The target was a DUF1330 domain-containing protein from Bacteroidota.

Target sequence: MLYYTQIVFVKEGQEAVFHAFEDQVLPLLERHKGTLLYRVRPDTASVLTTTLGHPYEIHLVSFPDRTDFESYRDDPERRQHITLKDTSVERILLVEGRRL

Starting nanobody (VHH), numbered sequentially: EVQLVESGGGLVQPGGSLRLSCAASGRTLSNYWMAWYRQAPGKGRELVAGIFSSGRTSYADSVKGRFTISRDNAKNTLYLQMNSLRPEDTAVYYCVAEHIPPLGRATLVLDGPIYWGQGTLVTVSS

Folding the sequences together gives this model.
Amino acid sequence: MLYYTQIVFVKEGQEAVFHAFEDQVLPLLERHKGTLLYRVRPDTASVLTTTLGHPYEIHLVSFPDRTDFESYRDDPERRQHITLKDTSVERILLVEGRRL
Amino acid sequence: EVQLVESGGGLVQPGGSLRLSCAASGRTLSNYWMAWYRQAPGKGRELVAGIFSSGRTSYADSVKGRFTISRDNAKNTLYLQMNSLRPEDTAVYYCVAEHIPPLGRATLVLDGPIYWGQGTLVTVSS
């Protein structure tokens, strides 16, 4: 089981476009054996320390293995929505982890 | 910075062929997913074909069997061979690149910007 932490930074004023992207791509997780374990949208006061900027959302997602994550990332249906991602997302930090 | 420049568009009769090229500069794109998108008048951009660093390809159903995507990593160039062209293939074709960093245990990955070319016009008309 692999765990993926995503820290998402959204372009100012583009939050609705980001939500439209999420509405299209998050449902595809199950097709690739993915599970959305945690999704939080912190307000400004909740971000106590940062050197990377204020995140818009933080996700924790699990997959059985890396090939399942890669099949989600590479899904042509997900990639059809690249314009929504490009318009709204400033950057994403991704951490892949294992339970030790 | 990555810059993508498309070429090879033009006017062609139905049933004809064109070969599109996308020259990349600024970085070697061997670790990038690259693709062709197209935008017909009054429509959104649609994925036509994609190619991964592994060489694995994918195609939209509307072009499967007629179009072939390829890349030459030594020349930092992406290609689209378009055969048996139809009027509905008329669009501006865009080259796209996205970095796919290698993953490993406890790897921090910065998902960078998606790079787009300025587009090349393909017109299929009798």
């Amino acid at each position: 089981m692999l765990y993926y932490t995503q820290i998402v930074f959204v372009k100012e004023g583009q939050e609705a476009v980001f939500h439209a992207f999420e509405d299209q791509v998050l449902p595809l997780l199950e097709r690739h054996k993915g599970t959305l374990l945690y999704r939080v949208r912190p307000d400004t006061a909740s971000v106590l320390t940062t050197t990377l900027g204020h995140p818009y959302e933080i996700h924790l997602v699990s997959f059985p293995d890396r090939t399942d994550f890669e099949s989600y990332r590479d899904d042509p249906e997900r990639r059809q929505h690249i314009t929504l991602k490009d318009t709204s997302v400033e950057r994403i930090l991704l951490v892949e982890g294992r339970r030790l | 910075e990555v810059q993508l420049v498309e070429s090879g568009g033009g006017l062609v009769q139905p049933g004809g062929s064109l070969r599109l090229s996308c020259a990349a500069s600024g970085r070697t794109l061997s670790n990038y997913w690259m693709a062709w998108y197209r935008q017909a008048p009054g429509k959104g951009r649609e994925l036509v074909a994609g190619i991964f660093s592994s060489g694995r390809t994918s195609y939209a159903d509307s072009v499967k069997g007629r179009f072939t995507i390829s890349r030459d990593n030594a020349k930092n160039t992406l290609y689209l061979q378009m055969n048996s062209l139809r009027p509905e293939d008329t669009a501006v074709y865009y080259c796209v690149a996205e970095h796919i960093p290698p993953l490993g245990r406890a790897t921090l990955v910065l998902d960078g910007p998606i790079y787009w070319g300025q587009g090349t016009l393909v017109t299929v008309s009798s």

All structures and binding effects here are predictions, as none of the binders was made or tested.

## Mutant 1: positions 105 and 106

Changing arginine 105 to valine and alanine 106 to glycine in the binder's CDR3 was expected to enhance affinity. The old residues had only grazed the target. Val105 packed against target Glu96, Gly97 and Arg98, both new residues hydrogen-bonded to Glu96 through their backbones, and binder Leu108 gained contact with target Val95. The loop probably fitted the target strand more closely, though neither change could be credited alone. This mutant became the working design.

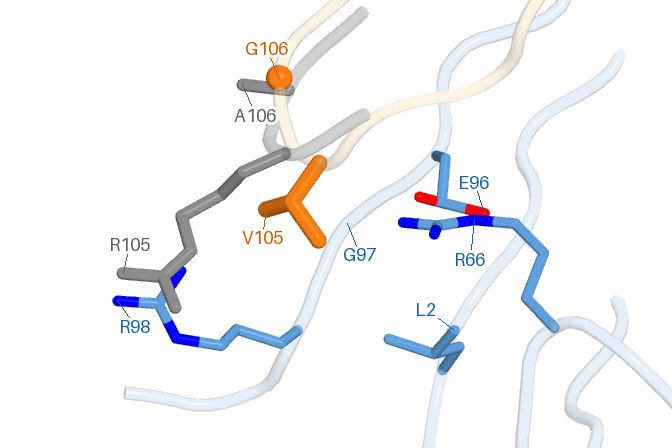
Arginine 105 to valine and alanine 106 to glycine near target Glu96, Gly97 and Arg98, with old side chains gray, new ones orange and target residues blue. Here and below, any dashes link polar atoms that lie close in one sampled model; the text follows the consensus of the predictions, so the two can differ.

## Mutant 2: position 52

In CDR2, phenylalanine 52 to methionine left predicted binding about the same. Both side chains rested against target Asp74, and neither offered its carboxylate a polar partner. Phe52 stayed.

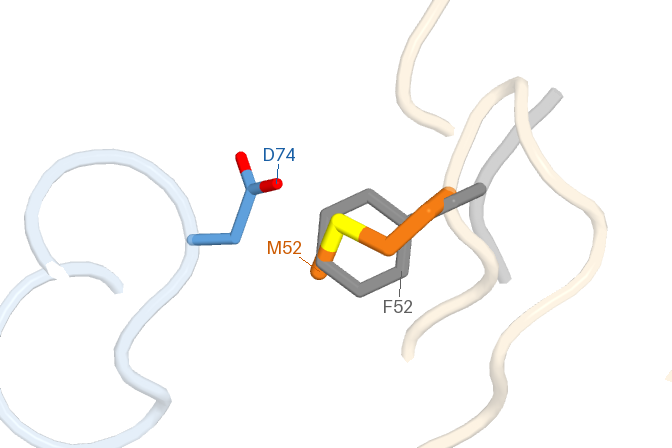
Phenylalanine 52 to methionine beside target Asp74.

## Mutant 3: positions 108 and 114

With leucine 108 to aspartate and isoleucine 114 to glutamine, both in CDR3, the binder was predicted to bind far more weakly. Leu108 had lain against target Val95, and Ile114 against target Ile82 and Asp86. The mutant could not be placed reliably on the target, so its contacts were unknown. Loss of hydrophobic packing at either site was a plausible cause, and both changes were dropped.

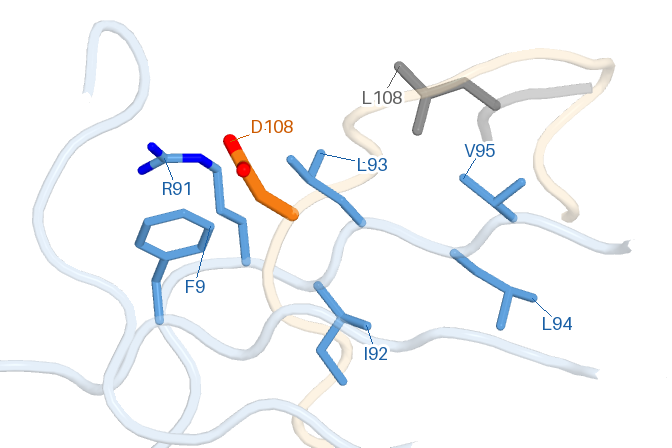
Leucine 108 to aspartate, overlaid on the earlier design's pose, near target Leu93, Leu94 and Val95.

## Mutant 4: position 98

The modelled interaction got weaker on changing glutamate 98 to tyrosine in CDR3. Glu98 had formed salt bridges with target Arg79 and Lys85. Tyrosine packed against Arg79 and hydrogen-bonded to Lys85, but these neutral contacts apparently could not replace the charge pairing. Glu98 was retained.

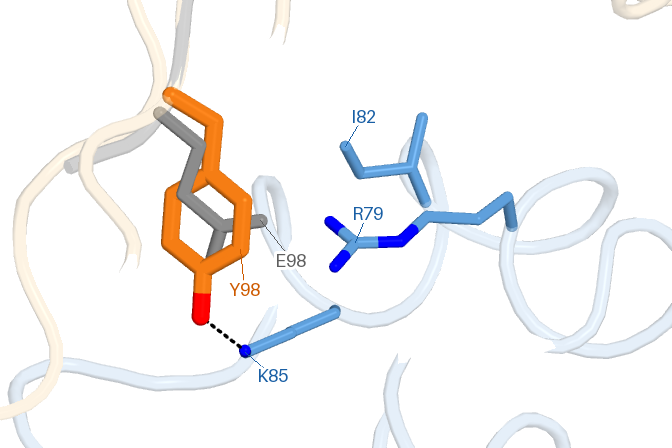
Glutamate 98 to tyrosine among target Arg79, Ile82 and Lys85.

## Mutant 5: position 109

Valine 109 to tyrosine, in CDR3, was expected neither to help nor to hurt. Both residues made a main-chain hydrogen bond with target Leu94, an interaction that needs no particular side chain. Tyrosine added packing against Leu94 without evident benefit and was not kept.

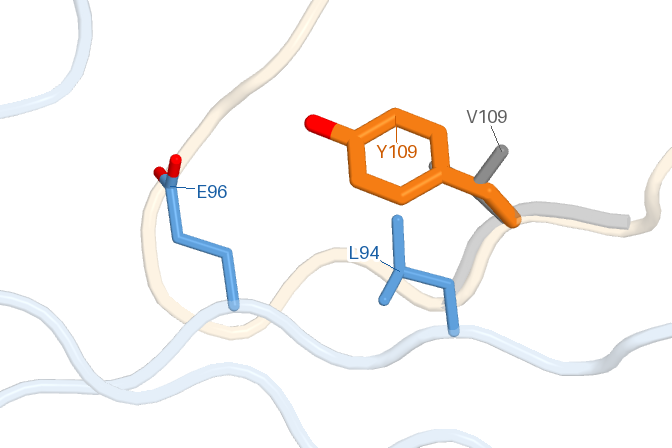
Valine 109 to tyrosine near target Leu94 and Glu96.

## Mutant 6: position 52

The mutant carrying phenylalanine 52 to asparagine was predicted to bind more tightly. Where the CDR2 ring had simply leaned on target Asp74, the amide formed a hydrogen bond, although binder Trp33 lost contact with target Ile82. Since methionine had made no difference, the gain probably came from giving the carboxylate a hydrogen-bond donor. Asn52 entered the working design.

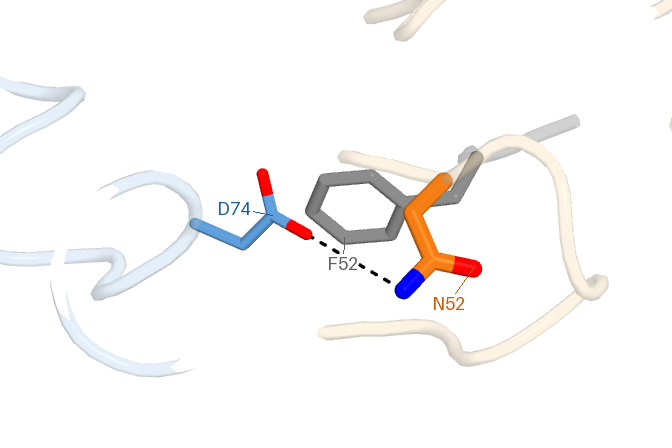
Phenylalanine 52 to asparagine beside target Asp74.

## Mutant 7: position 108

Predicted affinity held steady when CDR3 leucine 108 was changed to serine. Leucine had packed against target Val95, whereas serine only brushed that strand. New hydrogen bonds from the backbones of binder Gly104 and Thr107 to target Glu96 may have compensated. The working design kept Leu108.

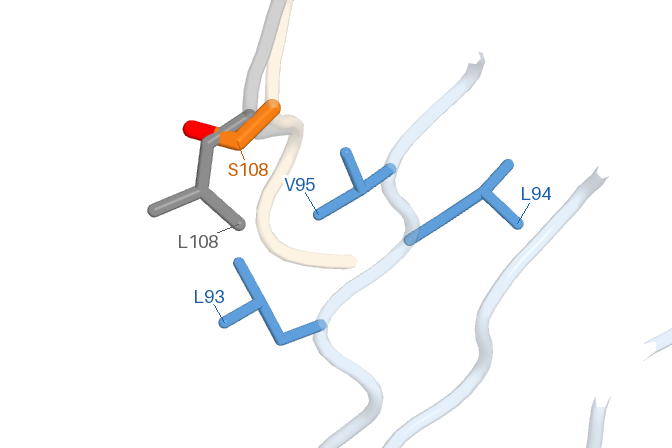
Leucine 108 to serine along target Leu93, Leu94 and Val95.

## Mutant 8: position 114

Isoleucine 114 to arginine, late in CDR3, was expected to reduce affinity. Arginine preserved the packing against target Ile82 and Asp86 and added a salt bridge to Asp86. However, it brought positive charge close to target Arg79 and Lys85, and binder Glu98 lost its bridge to Lys85. These costs seemed to outweigh the new pairing, and Ile114 stayed.

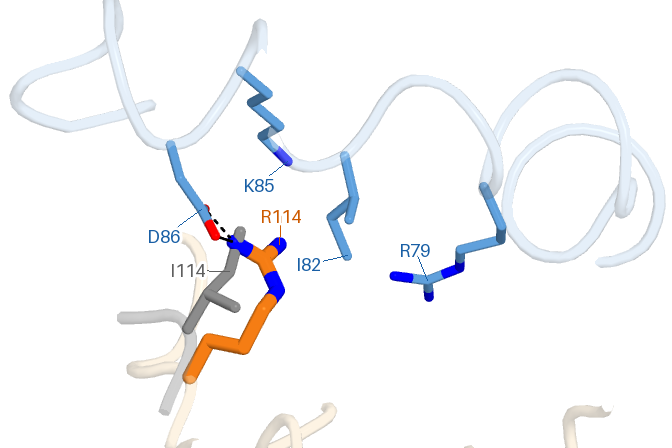
Isoleucine 114 to arginine among target Arg79, Ile82, Lys85 and Asp86.

## Mutant 9: positions 96 and 105

Together, the CDR3 changes valine 96 to methionine and valine 105 to arginine were expected to hurt binding. Binder position 96 had little target contact with either side chain. Arg105 lost valine's contacts with target Glu96 and Gly97 and lay against the like-charged target Arg98, while binder Arg45 gained contact with target Thr83. Position 105 was the likelier cause, although it was not changed alone. Neither change was kept.

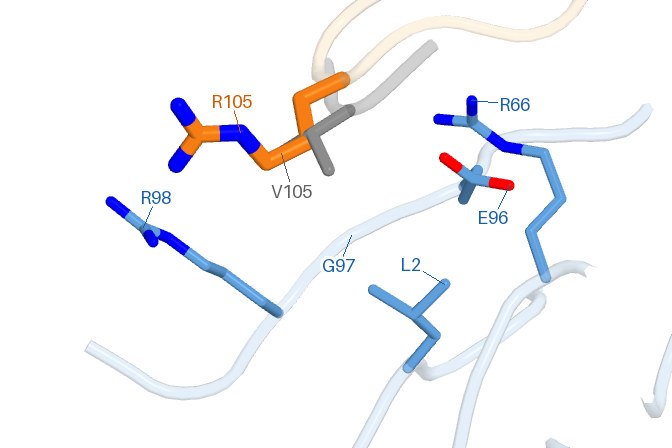
Valine 105 to arginine near target Glu96, Gly97 and Arg98.

## Mutant 10: position 111

After aspartate 111 was changed to isoleucine in CDR3, the modelled interaction got stronger. Isoleucine gave up a salt bridge with target Lys85, kept the main-chain hydrogen bond and packing with target Ile92, and added packing against target Leu94. A nonpolar side chain presumably suited these hydrophobic strand residues better than a carboxylate, which is costly to remove from water. Ile111 was carried forward.

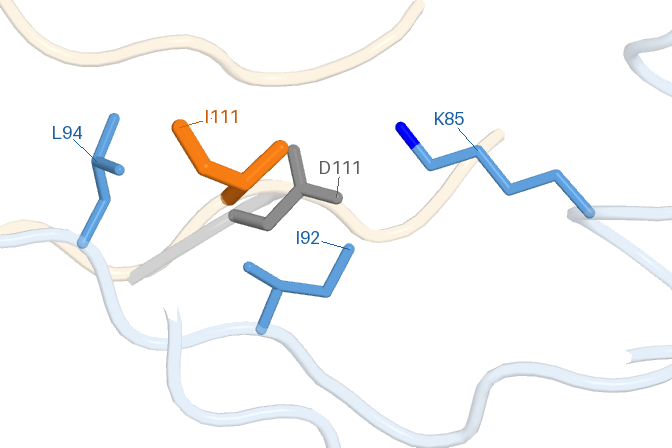
Aspartate 111 to isoleucine near target Lys85, Ile92 and Leu94.

## Mutant 11: position 58

Serine 58 to asparagine, in CDR2, had no appreciable effect on predicted binding. Each residue sat against target Pro76, and the amide found no hydrogen-bond partner on the target. Ser58 remained.

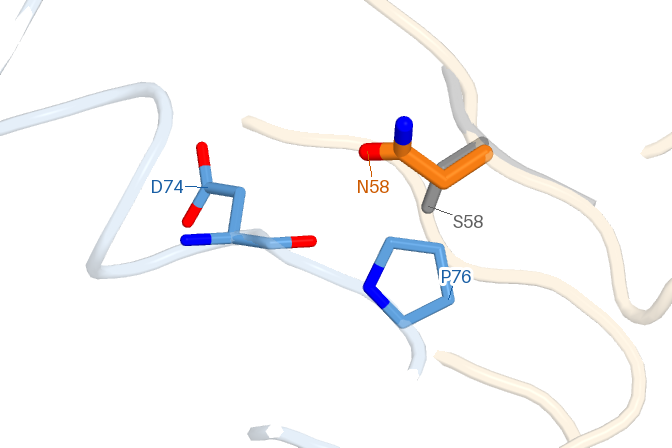
Serine 58 to asparagine near target Asp74 and Pro76.

## Mutant 12: position 104

With glycine 104 changed to asparagine, the binder was predicted to bind about as well as the working design. This CDR3 position only skimmed target Arg66 and Glu96 in either form. Binder Leu103 gained a backbone hydrogen bond to target Arg66, and binder Leu108 reached target Leu93, without apparent advantage. The change was set aside.

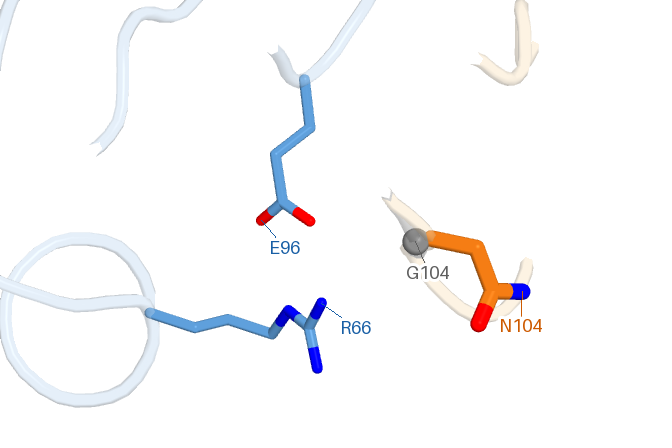
Glycine 104 to asparagine near target Arg66 and Glu96.

## Mutant 13: positions 58 and 104

Combining serine 58 to arginine in CDR2 with glycine 104 to tyrosine in CDR3 left the modelled interaction about as strong. Despite their bulk, Arg58 still just rested on target Pro76 and Tyr104 scarcely met target Arg66 and Glu96, suggesting that both positions were peripheral. Binder Leu103 gained contacts with Arg66 and Glu96. Neither change was adopted.

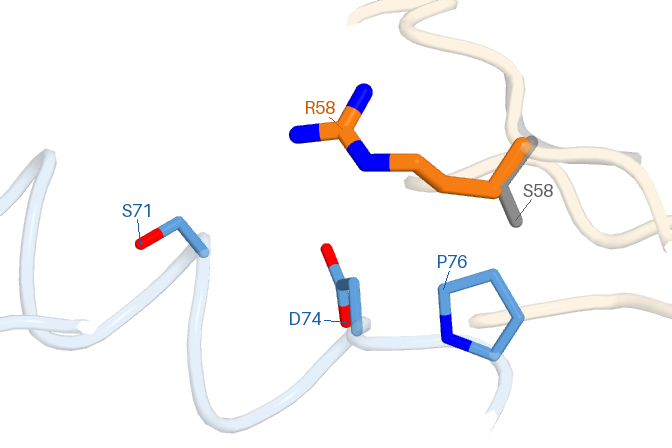
Serine 58 to arginine near target Ser71, Asp74 and Pro76.

## Mutant 14: position 105

Valine 105 to leucine was expected to leave affinity essentially unchanged. Leucine reproduced valine's backbone hydrogen bond to target Glu96 and its packing against Glu96, Gly97 and Arg98, so this CDR3 site appeared to accept either aliphatic residue. Val105 was retained.

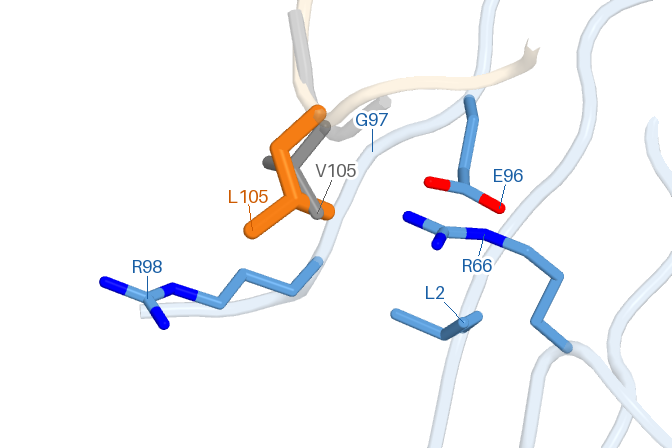
Valine 105 to leucine near target Glu96, Gly97 and Arg98.

## Mutant 15: position 100

The CDR3 mutant with isoleucine 100 changed to tyrosine was predicted to bind neither better nor worse. The ring kept isoleucine's contact with target Arg73 and extended to target Phe69. Binder Val105 no longer packed against target Glu96, which may have offset that gain. Ile100 stayed.

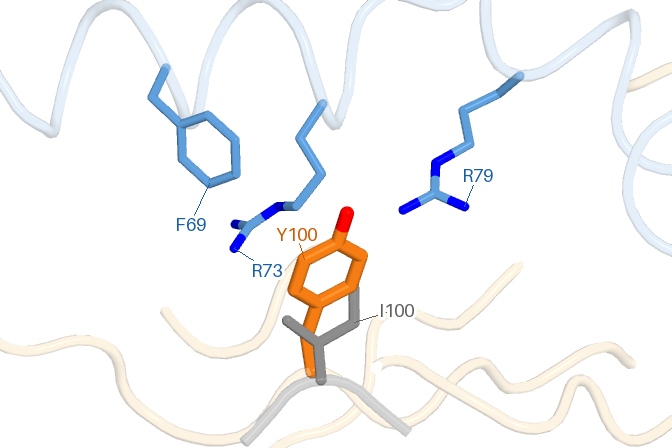
Isoleucine 100 to tyrosine near target Phe69, Arg73 and Arg79.

## Mutant 16: position 98

Glutamate 98 to tyrosine, now made alongside Asn52 and Ile111, was expected to reduce affinity greatly. The CDR3 salt bridges to target Arg79 and Lys85 gave way to packing against Arg79 alone. Binder Asn52 also lost its hydrogen bond to target Asp74, and binder Ser58 its contact with target Pro76. The penalty exceeded that in mutant 4, perhaps because binder Asp111 was no longer there to pair with Lys85. Glu98 was kept.

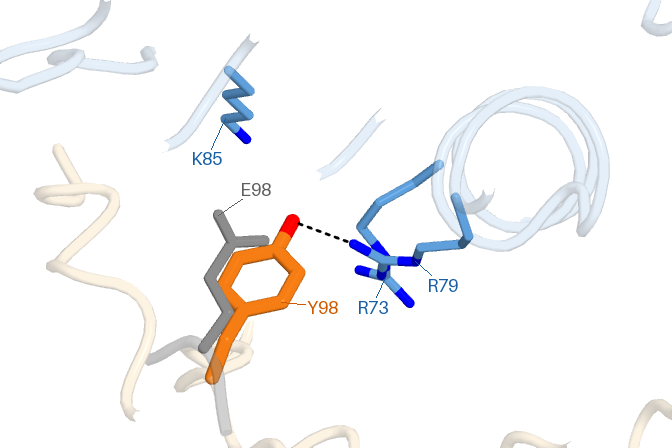
Glutamate 98 to tyrosine among target Arg73, Arg79 and Lys85.

## Final design and target preferences

The best design was mutant 10, which carried Asn52, Val105, Gly106 and Ile111. Its interface was modelled with confidence, and it was predicted to bind far more tightly than the starting nanobody.

Final sequence: EVQLVESGGGLVQPGGSLRLSCAASGRTLSNYWMAWYRQAPGKGRELVAGINSSGRTSYADSVKGRFTISRDNAKNTLYLQMNSLRPEDTAVYYCVAEHIPPLGVGTLVLIGPIYWGQGTLVTVSS

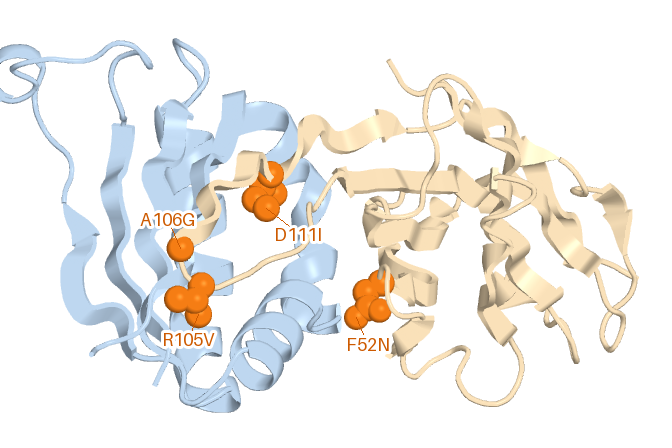
The final complex, with the target pale blue, the binder pale orange and the side chains that differ from the start as orange spheres.

The predictions favored a CDR3 that followed the target from Ile92 to Arg98, held by backbone hydrogen bonds from binder positions 105, 106, 109 and 111. Valine or leucine at 105, with glycine at 106, and isoleucine at 111 suited this surface. On the target's helices, they favored a hydrogen-bond donor at binder position 52 for Asp74, an acid at 98 for Arg79 and Lys85, and isoleucine at 114 against Ile82. Binder Trp33, Tyr37 and Trp116 also contacted these helices but were never varied.

Binder positions 58, 100, 104 and 109 tolerated the changes tried, and 108 tolerated serine. The predictions disfavored tyrosine in place of the acid at 98, arginine near the target's positive charges (at 114, and probably at 105), and the combination of aspartate at 108 with glutamine at 114.